Biochemist: The target is nitrogen regulatory protein P-II from Spirochaetia.

Target sequence: MNLLIISLLDLDYKEDVLLALQSAGIQTASVWDAQNLNRSLESEFSVFSGFFSGGDPHKDEKLIIFSHIKDKSEAKEFISNLEAGGVPLTKDDILNMYVVPASLVFSQETGLIE

Starting minibinder sequence: DFSGLTEKEITQAKIIAHSAVPAARRLIEDEGFSKEEALERGYNKLQDLLGKKPKAVKKLMAEYSKDL

Folding the sequences together gives this model.
Amino acid sequence: MNLLIISLLDLDYKEDVLLALQSAGIQTASVWDAQNLNRSLESEFSVFSGFFSGGDPHKDEKLIIFSHIKDKSEAKEFISNLEAGGVPLTKDDILNMYVVPASLVFSQETGLIE
Amino acid sequence: DFSGLTEKEITQAKIIAHSAVPAARRLIEDEGFSKEEALERGYNKLQDLLGKKPKAVKKLMAEYSKDL
Repeated sequence: MNLLIISLLDLDYKEDVLLALQSAGIQTASVWDAQNLNRSLESEFSVFSGFFSGGDPHKDEKLIIFSHIKDKSEAKEFISNLEAGGVPLTKDDILNMYVVPASLVFSQETGLIE
Repeated sequence: DFSGLTEKEITQAKIIAHSAVPAARRLIEDEGFSKEEALERGYNKLQDLLGKKPKAVKKLMAEYSKDL
């Protein structure tokens, strides 16, 4: 069993990402609201004399999506499906995805698995 | 490409249709379904996601499944 983690950076693609998850059969995903640390603006903070990241209060928002999956092939299918739709994952900063081996999993579906 | 669909709706139709192909391949290879039966099952499984795009999804599934 693996943990799938998606850091969704561009919320314009939220609908497409959620649809791709559902279409891949990843239906038990949890979604958390989060803040994107804007490190490039932080390094330029003294140059711009302010919190220009606050000009659009929603531009720092991101989502963290995670679920358990059987193996990494399901995550690869999810990426392939987004690319087939024309979501420009490699050209724009849309999302980051991580697949982490889980040494212990409990769910209603699987029970306790080591 | 598809009359009456927005650019967003075309993107979604492509995502849905493309997702059905790996599932159909597994039905053919592992369970012995015909290509037609496997694609029909894939389409029916995704019915709730189709919205206003069922014809576009079916057409795209035919395109994406040429190699099955």

Structural biologist: Every structure and effect described here is a computed prediction, not a measurement.

Biochemist: The first substitution is Q12→M, in binder helix 1, where the glutamine rests against target L19. Which way does predicted affinity shift?

Structural biologist: Downward, so the starting design remains the incumbent. M12 touches target E15 and L19, but binder I15, L46 and L49 lose contact with target L82, S23 and Q22, respectively. Accommodating methionine may disturb how both helices sit.

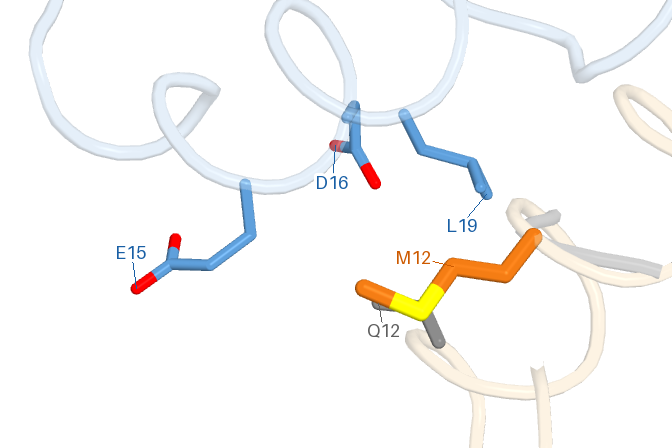
Q12→M beside target E15, D16 and L19, with the old side chain gray, the new one orange and target residues blue. Only one of the repeated predictions is pictured each time, with dashes for its possible hydrogen bonds; only those that persist from model to model count as bonds in the text.

Biochemist: Binder K14 touches target G85, while L49, in helix 2, lies against target L19, Q22 and S23. Does K14→R with L49→Y weaken or strengthen the association?

Structural biologist: It is predicted to weaken it. R14 only grazes target A84 and G85, and Y49 finds no lasting contact. Binder Q12 and H18 gain hydrogen bonds, but P22 and R26 let go of target E77. Tyrosine may be too bulky for the leucine's place, though either substitution could be responsible.

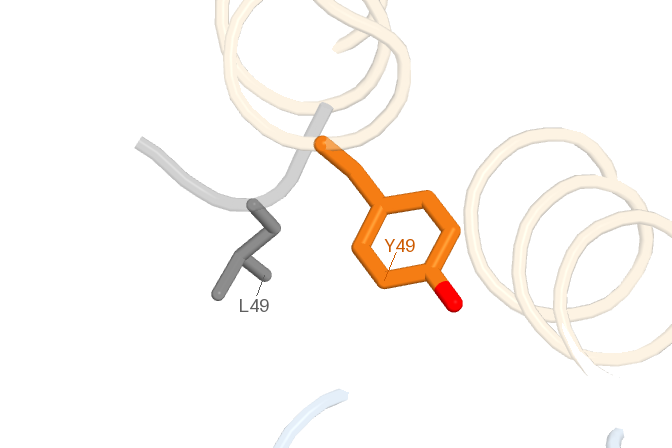
L49→Y, with the old binder superimposed on the new pose.

Biochemist: Take Q12→H with P54→A. Binder Q12 touches target L19, and P54, in helix 3, has no consistent target contact. Is this variant at least as good as the incumbent?

Structural biologist: Yes, it is predicted to surpass it, and both substitutions carry forward. H12 still meets target L19 and also lies against D16, forming a hydrogen bond. A ring able to both pack and bond plausibly suits this mixed patch, although a contribution from A54 cannot be excluded.

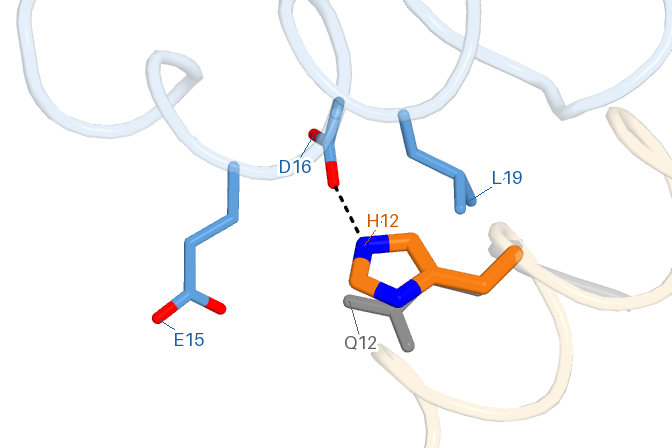
Q12→H with target E15, D16 and L19.

Biochemist: Binder I16 leans on target L19, and helix 2's L46 on target S23. Is I16→Q with L46→Q favourable or unfavourable for binding?

Structural biologist: Unfavourable, by prediction. Q16 still reaches target L19, but Q46 only brushes S23, and binder L49 loses target L19. Two polar amides probably make a poorer covering for this patch than the hydrophobic pair.

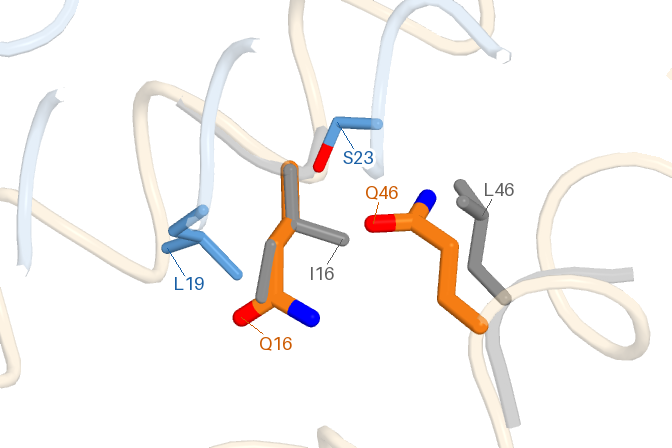
I16→Q and L46→Q with target L19 and S23.

Biochemist: Helix 1's R26 forms a salt bridge with target E77, and binder L49 covers target L19, Q22 and S23. Where do R26→Y and L49→H together send affinity?

Structural biologist: Downward; it is expected to drop. Neither new residue holds a target contact, and binder P22 and L46 lose theirs too. Removing the positive charge and the aliphatic packing together seems to loosen two parts of the interface.

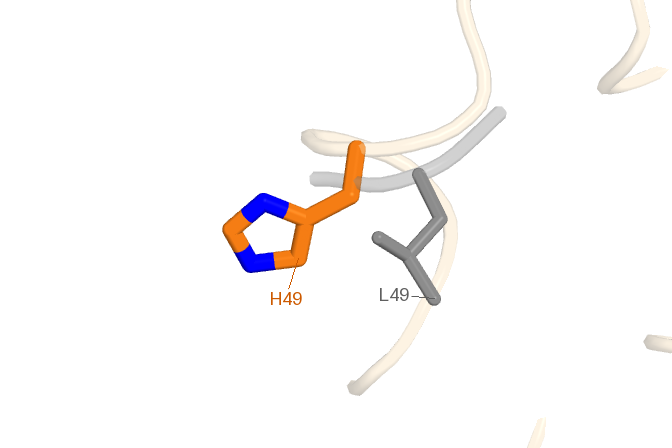
L49→H, with the old binder overlaid on the new pose.

Biochemist: Binder S19, in helix 1, sits against target S23, and R26 pairs with target E77. Does S19→L with R26→N strengthen or weaken the association?

Structural biologist: It greatly weakens the predicted association. No reliable bound arrangement emerges, so there are no new contacts to interpret. Leucine may crowd a tight space, and asparagine cannot form the salt bridge, but their effects are not separable.

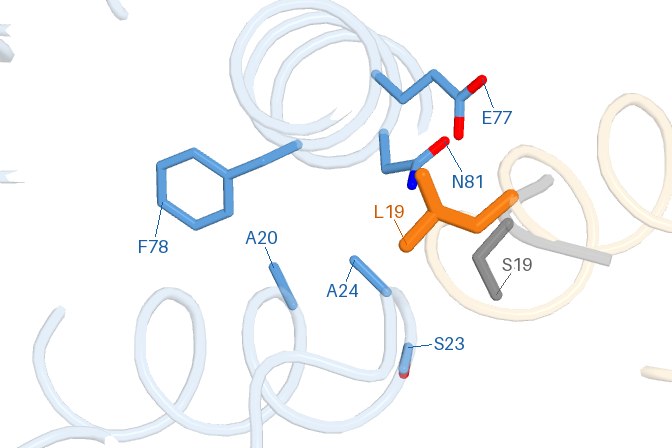
S19→L, with the variant placed on the earlier design's pose, among target A20, S23, A24, E77, F78 and N81.

Biochemist: R26→K with L49→R changes the binder's partner for target E77 and its leucine over target L19, Q22 and S23. Does this variant at least match the incumbent?

Structural biologist: No, it is predicted to fall short. K26 has no stable partner, R49 just skims target Q22, and binder L46 loses target S23. Positive charge alone does not preserve the bridge here, perhaps because lysine is shorter or because R49 shifts the binder.

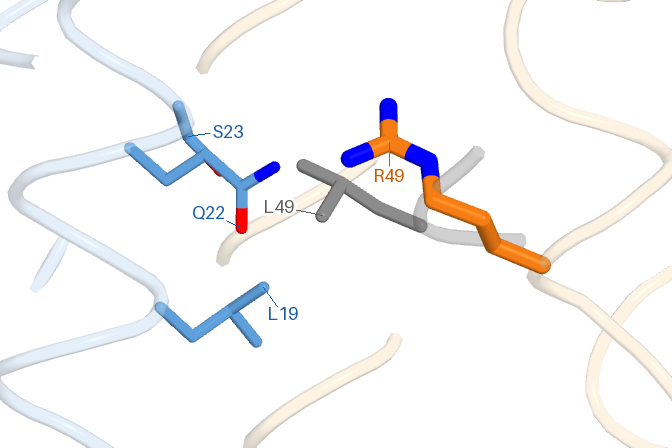
L49→R with target L19, Q22 and S23.

Biochemist: At that same salt bridge and leucine, is R26→Q with L49→R favourable or unfavourable for binding?

Structural biologist: The prediction is unfavourable. Neither replacement settles against the target, and binder P22 and L46 lose target E77 and S23, respectively. The arginine and leucine look worth keeping, though neither is changed alone.

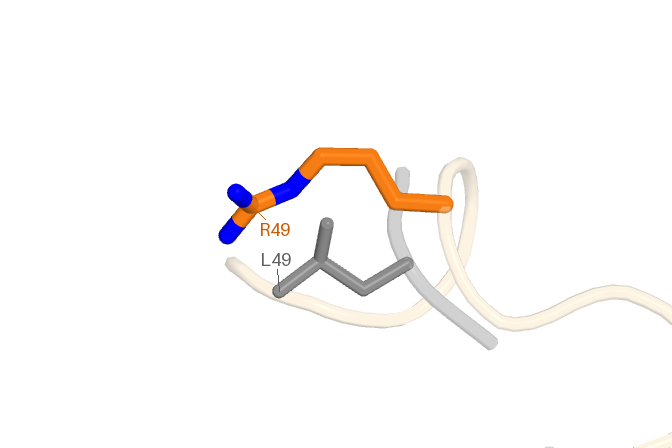
L49→R, with the old binder aligned to the new pose.

Biochemist: In helix 1, H18 hydrogen-bonds to target N81 and touches S80 and A84, while P22 meets target E77. Which way does affinity move with H18→N and P22→L?

Structural biologist: Upward, as computed, making this the incumbent. N18 hydrogen-bonds to both target S80 and N81 and still touches A84, while L22 rests on target E77. Binder S19 gains hydrogen bonds to target S23, E77 and N81, although I15 loses target L82. The smaller amide may let the helix settle closer, and replacing proline may regularise it; either or both could help.

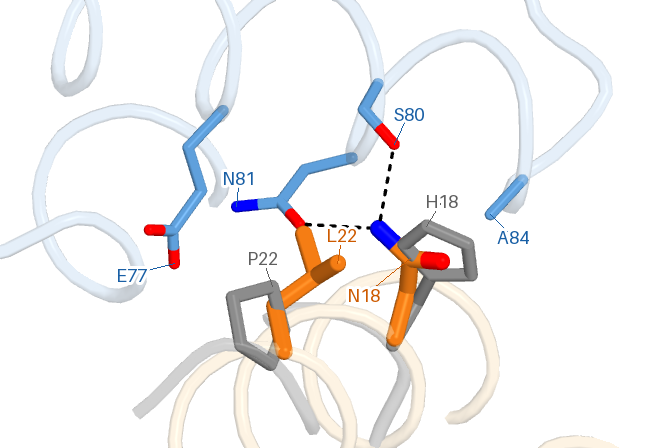
H18→N and P22→L with target E77, S80, N81 and A84.

Biochemist: Binder N18 now bonds to target S80 and N81. Does N18→Q weaken or strengthen the association?

Structural biologist: It is predicted to weaken it sharply. Q18 keeps the bond to target S80 but merely touches N81 and A84, and binder T11 loses its hydrogen bond to target G85. The extra methylene probably puts the amide out of position for bonding to both partners.

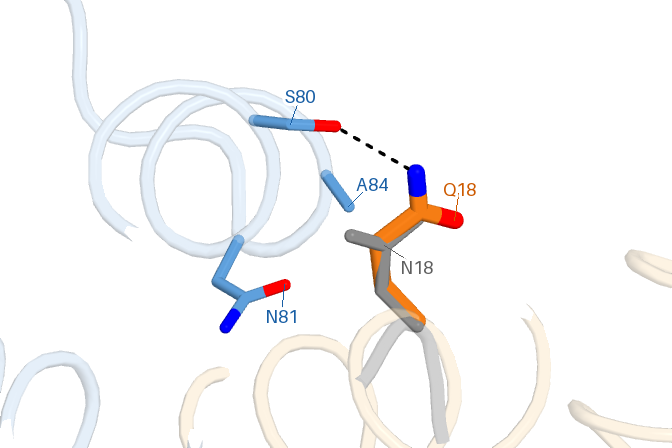
N18→Q with target S80, N81 and A84.

Biochemist: N18→S replaces the same asparagine, with its two bonds and its contact with target A84. Does it clear the bar set by the incumbent?

Structural biologist: No, predicted binding falls short. S18 bonds to target N81 but misses S80 and A84. Binder I15 regains target L82, while T11's bond to target G85 disappears. Serine seems too short to span both polar partners.

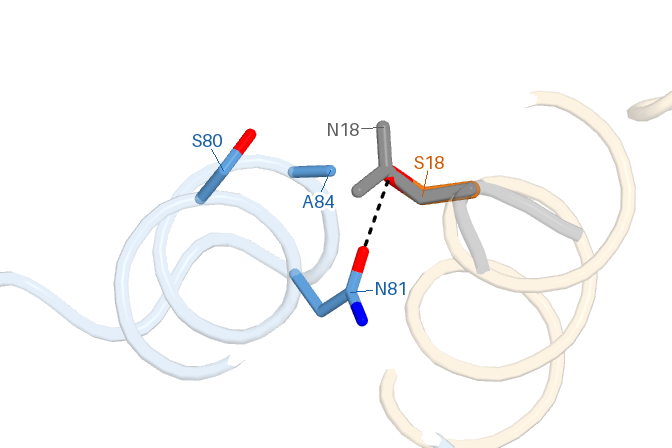
N18→S with target S80, N81 and A84.

Biochemist: Helix 1's I15 nestles among target D16, L19, A20 and N81, and its neighbour I16 touches target L19. Is I15→H with I16→L favourable or unfavourable?

Structural biologist: Strongly unfavourable for predicted binding, and the binder's placement becomes too uncertain to read contacts. A polar ring may fit badly in the isoleucine's largely hydrophobic seat, though L16 could share the blame.

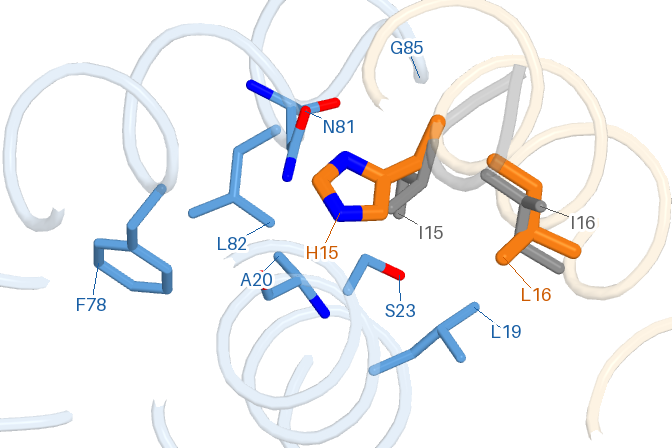
I15→H and I16→L, with the variant placed on the earlier design's pose, among target L19, A20, S23, F78, N81, L82 and G85.

Biochemist: T11, in binder helix 1, touches target G85 and hydrogen-bonds to its backbone. In which direction does T11→I shift affinity?

Structural biologist: Downward, according to the prediction. I11 still touches target G85 but has no hydroxyl for the bond. It may leave a polar backbone group covered without a partner.

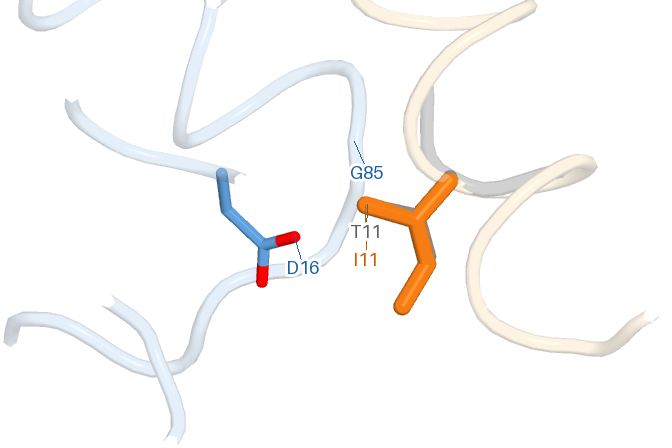
T11→I with target D16 and G85.

Biochemist: Binder H12 bonds to target D16 and touches L19, while binder I15 contacts both of those plus target A20 and N81. Does H12→L with I15→M strengthen or weaken the association?

Structural biologist: It weakens the modelled association greatly. L12 retains only target L19, whereas M15 keeps the isoleucine's contacts and adds target L82 and G85. Binder K8 and T11 lose their hydrogen bonds to the backbones of target D12 and G85. The wider packing apparently cannot offset the lost polar contacts, though neither substitution is isolated.

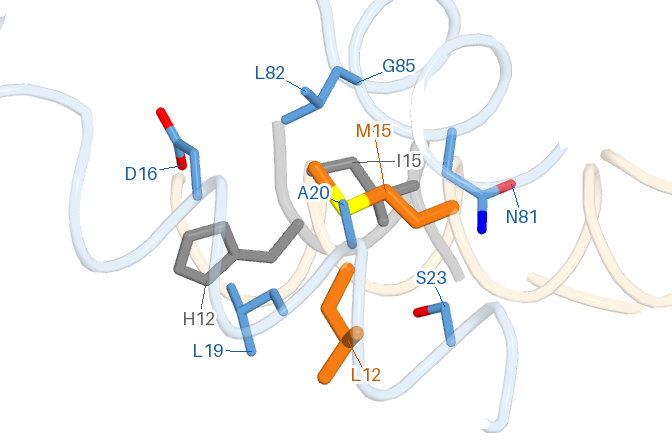
H12→L and I15→M with target D16, L19, A20, S23, N81, L82 and G85.

Biochemist: N18→D puts a carboxylate where the binder's amide bonds to target S80 and N81. Is this variant at least the incumbent's equal?

Structural biologist: No, it is expected to bind less well. D18 bonds to target S80 and the backbone of N81 and touches A84, but binder S19 loses its backbone bond to target N81. Aspartate has a similar shape, so the likely costs are a partly buried charge and the missing hydrogen-bond donor.

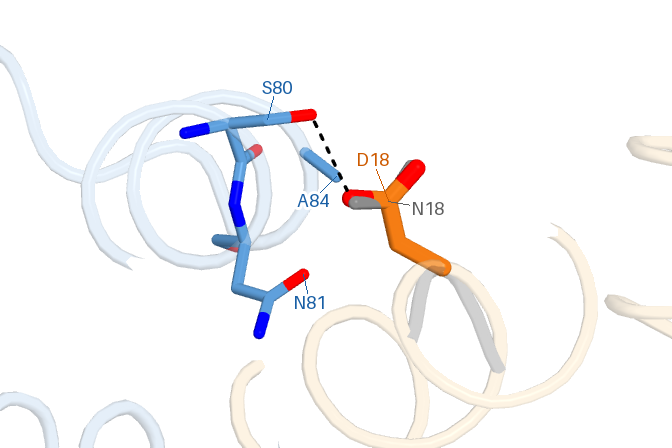
N18→D with target S80, N81 and A84.

Biochemist: Binder S19 touches target S23 and hydrogen-bonds to that residue's backbone and to target E77, while its own backbone bonds to target N81. Is S19→G favourable or unfavourable for binding?

Structural biologist: Favourable in the prediction, so it becomes the incumbent. G19 keeps only the backbone bond to target N81, against which binder N18 now also packs. Binder K8 and H12 lose packing against target D16, and T11 loses its bond to target G85. These contacts do not readily explain the gain; removing the side chain may relieve crowding.

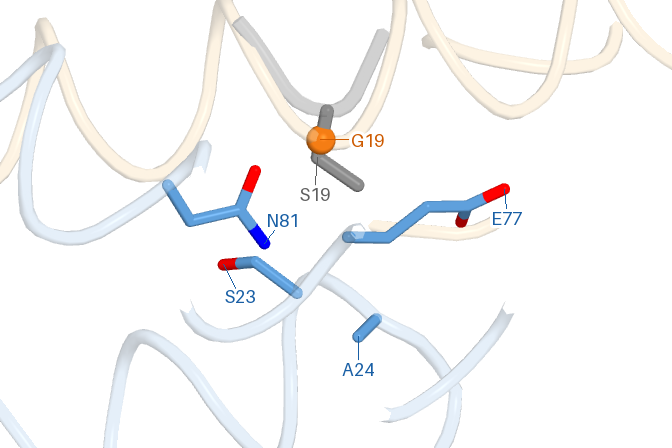
S19→G with target S23, A24, E77 and N81.

Biochemist: Which design is best overall?

Structural biologist: The one carrying Q12→H, H18→N, S19→G, P22→L and P54→A. It is predicted to bind far better than the start, with a confidently modelled interface.

Final sequence: DFSGLTEKEITHAKIIANGAVLAARRLIEDEGFSKEEALERGYNKLQDLLGKKAKAVKKLMAEYSKDL

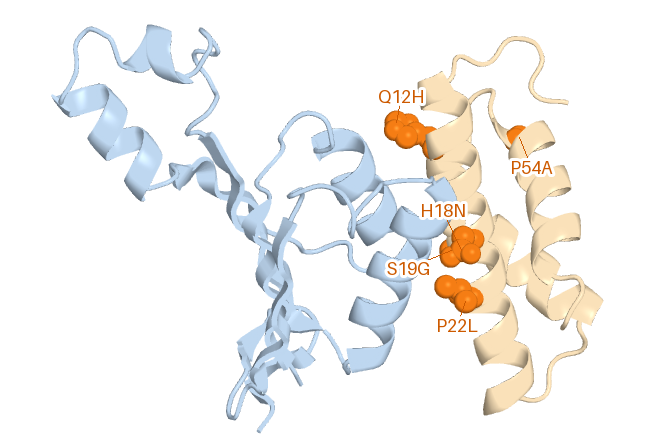
The whole final complex, with the target pale blue, the binder pale orange and side chains that differ from the start as orange spheres.

Biochemist: What does this target want from a binder?

Structural biologist: The predictions favour an aliphatic centre, with binder I15 and I16 around target L19, and helix 2's L46 and L49 covering target L19, Q22 and S23. Polar partners flank it: binder K8 forms a salt bridge and H12 a hydrogen bond with target D16, while binder R26 pairs with target E77, beside L22's packing. Binder position 18 prefers asparagine, a neutral amide of just the length to bond to target S80 and N81, and position 19 does best with glycine. Binder T11 and K14 meet target G85, where threonine is preferred to isoleucine even though its hydrogen bond appears dispensable.

The predictions argue against lengthening, shortening or adding negative charge to binder N18, and against methionine at 12. Less certainly, because the evidence comes from paired substitutions, they also disfavour leucine at binder positions 12 and 19, replacing I15 or R26, glutamine at 16 and 46, and aromatic or charged side chains at 49.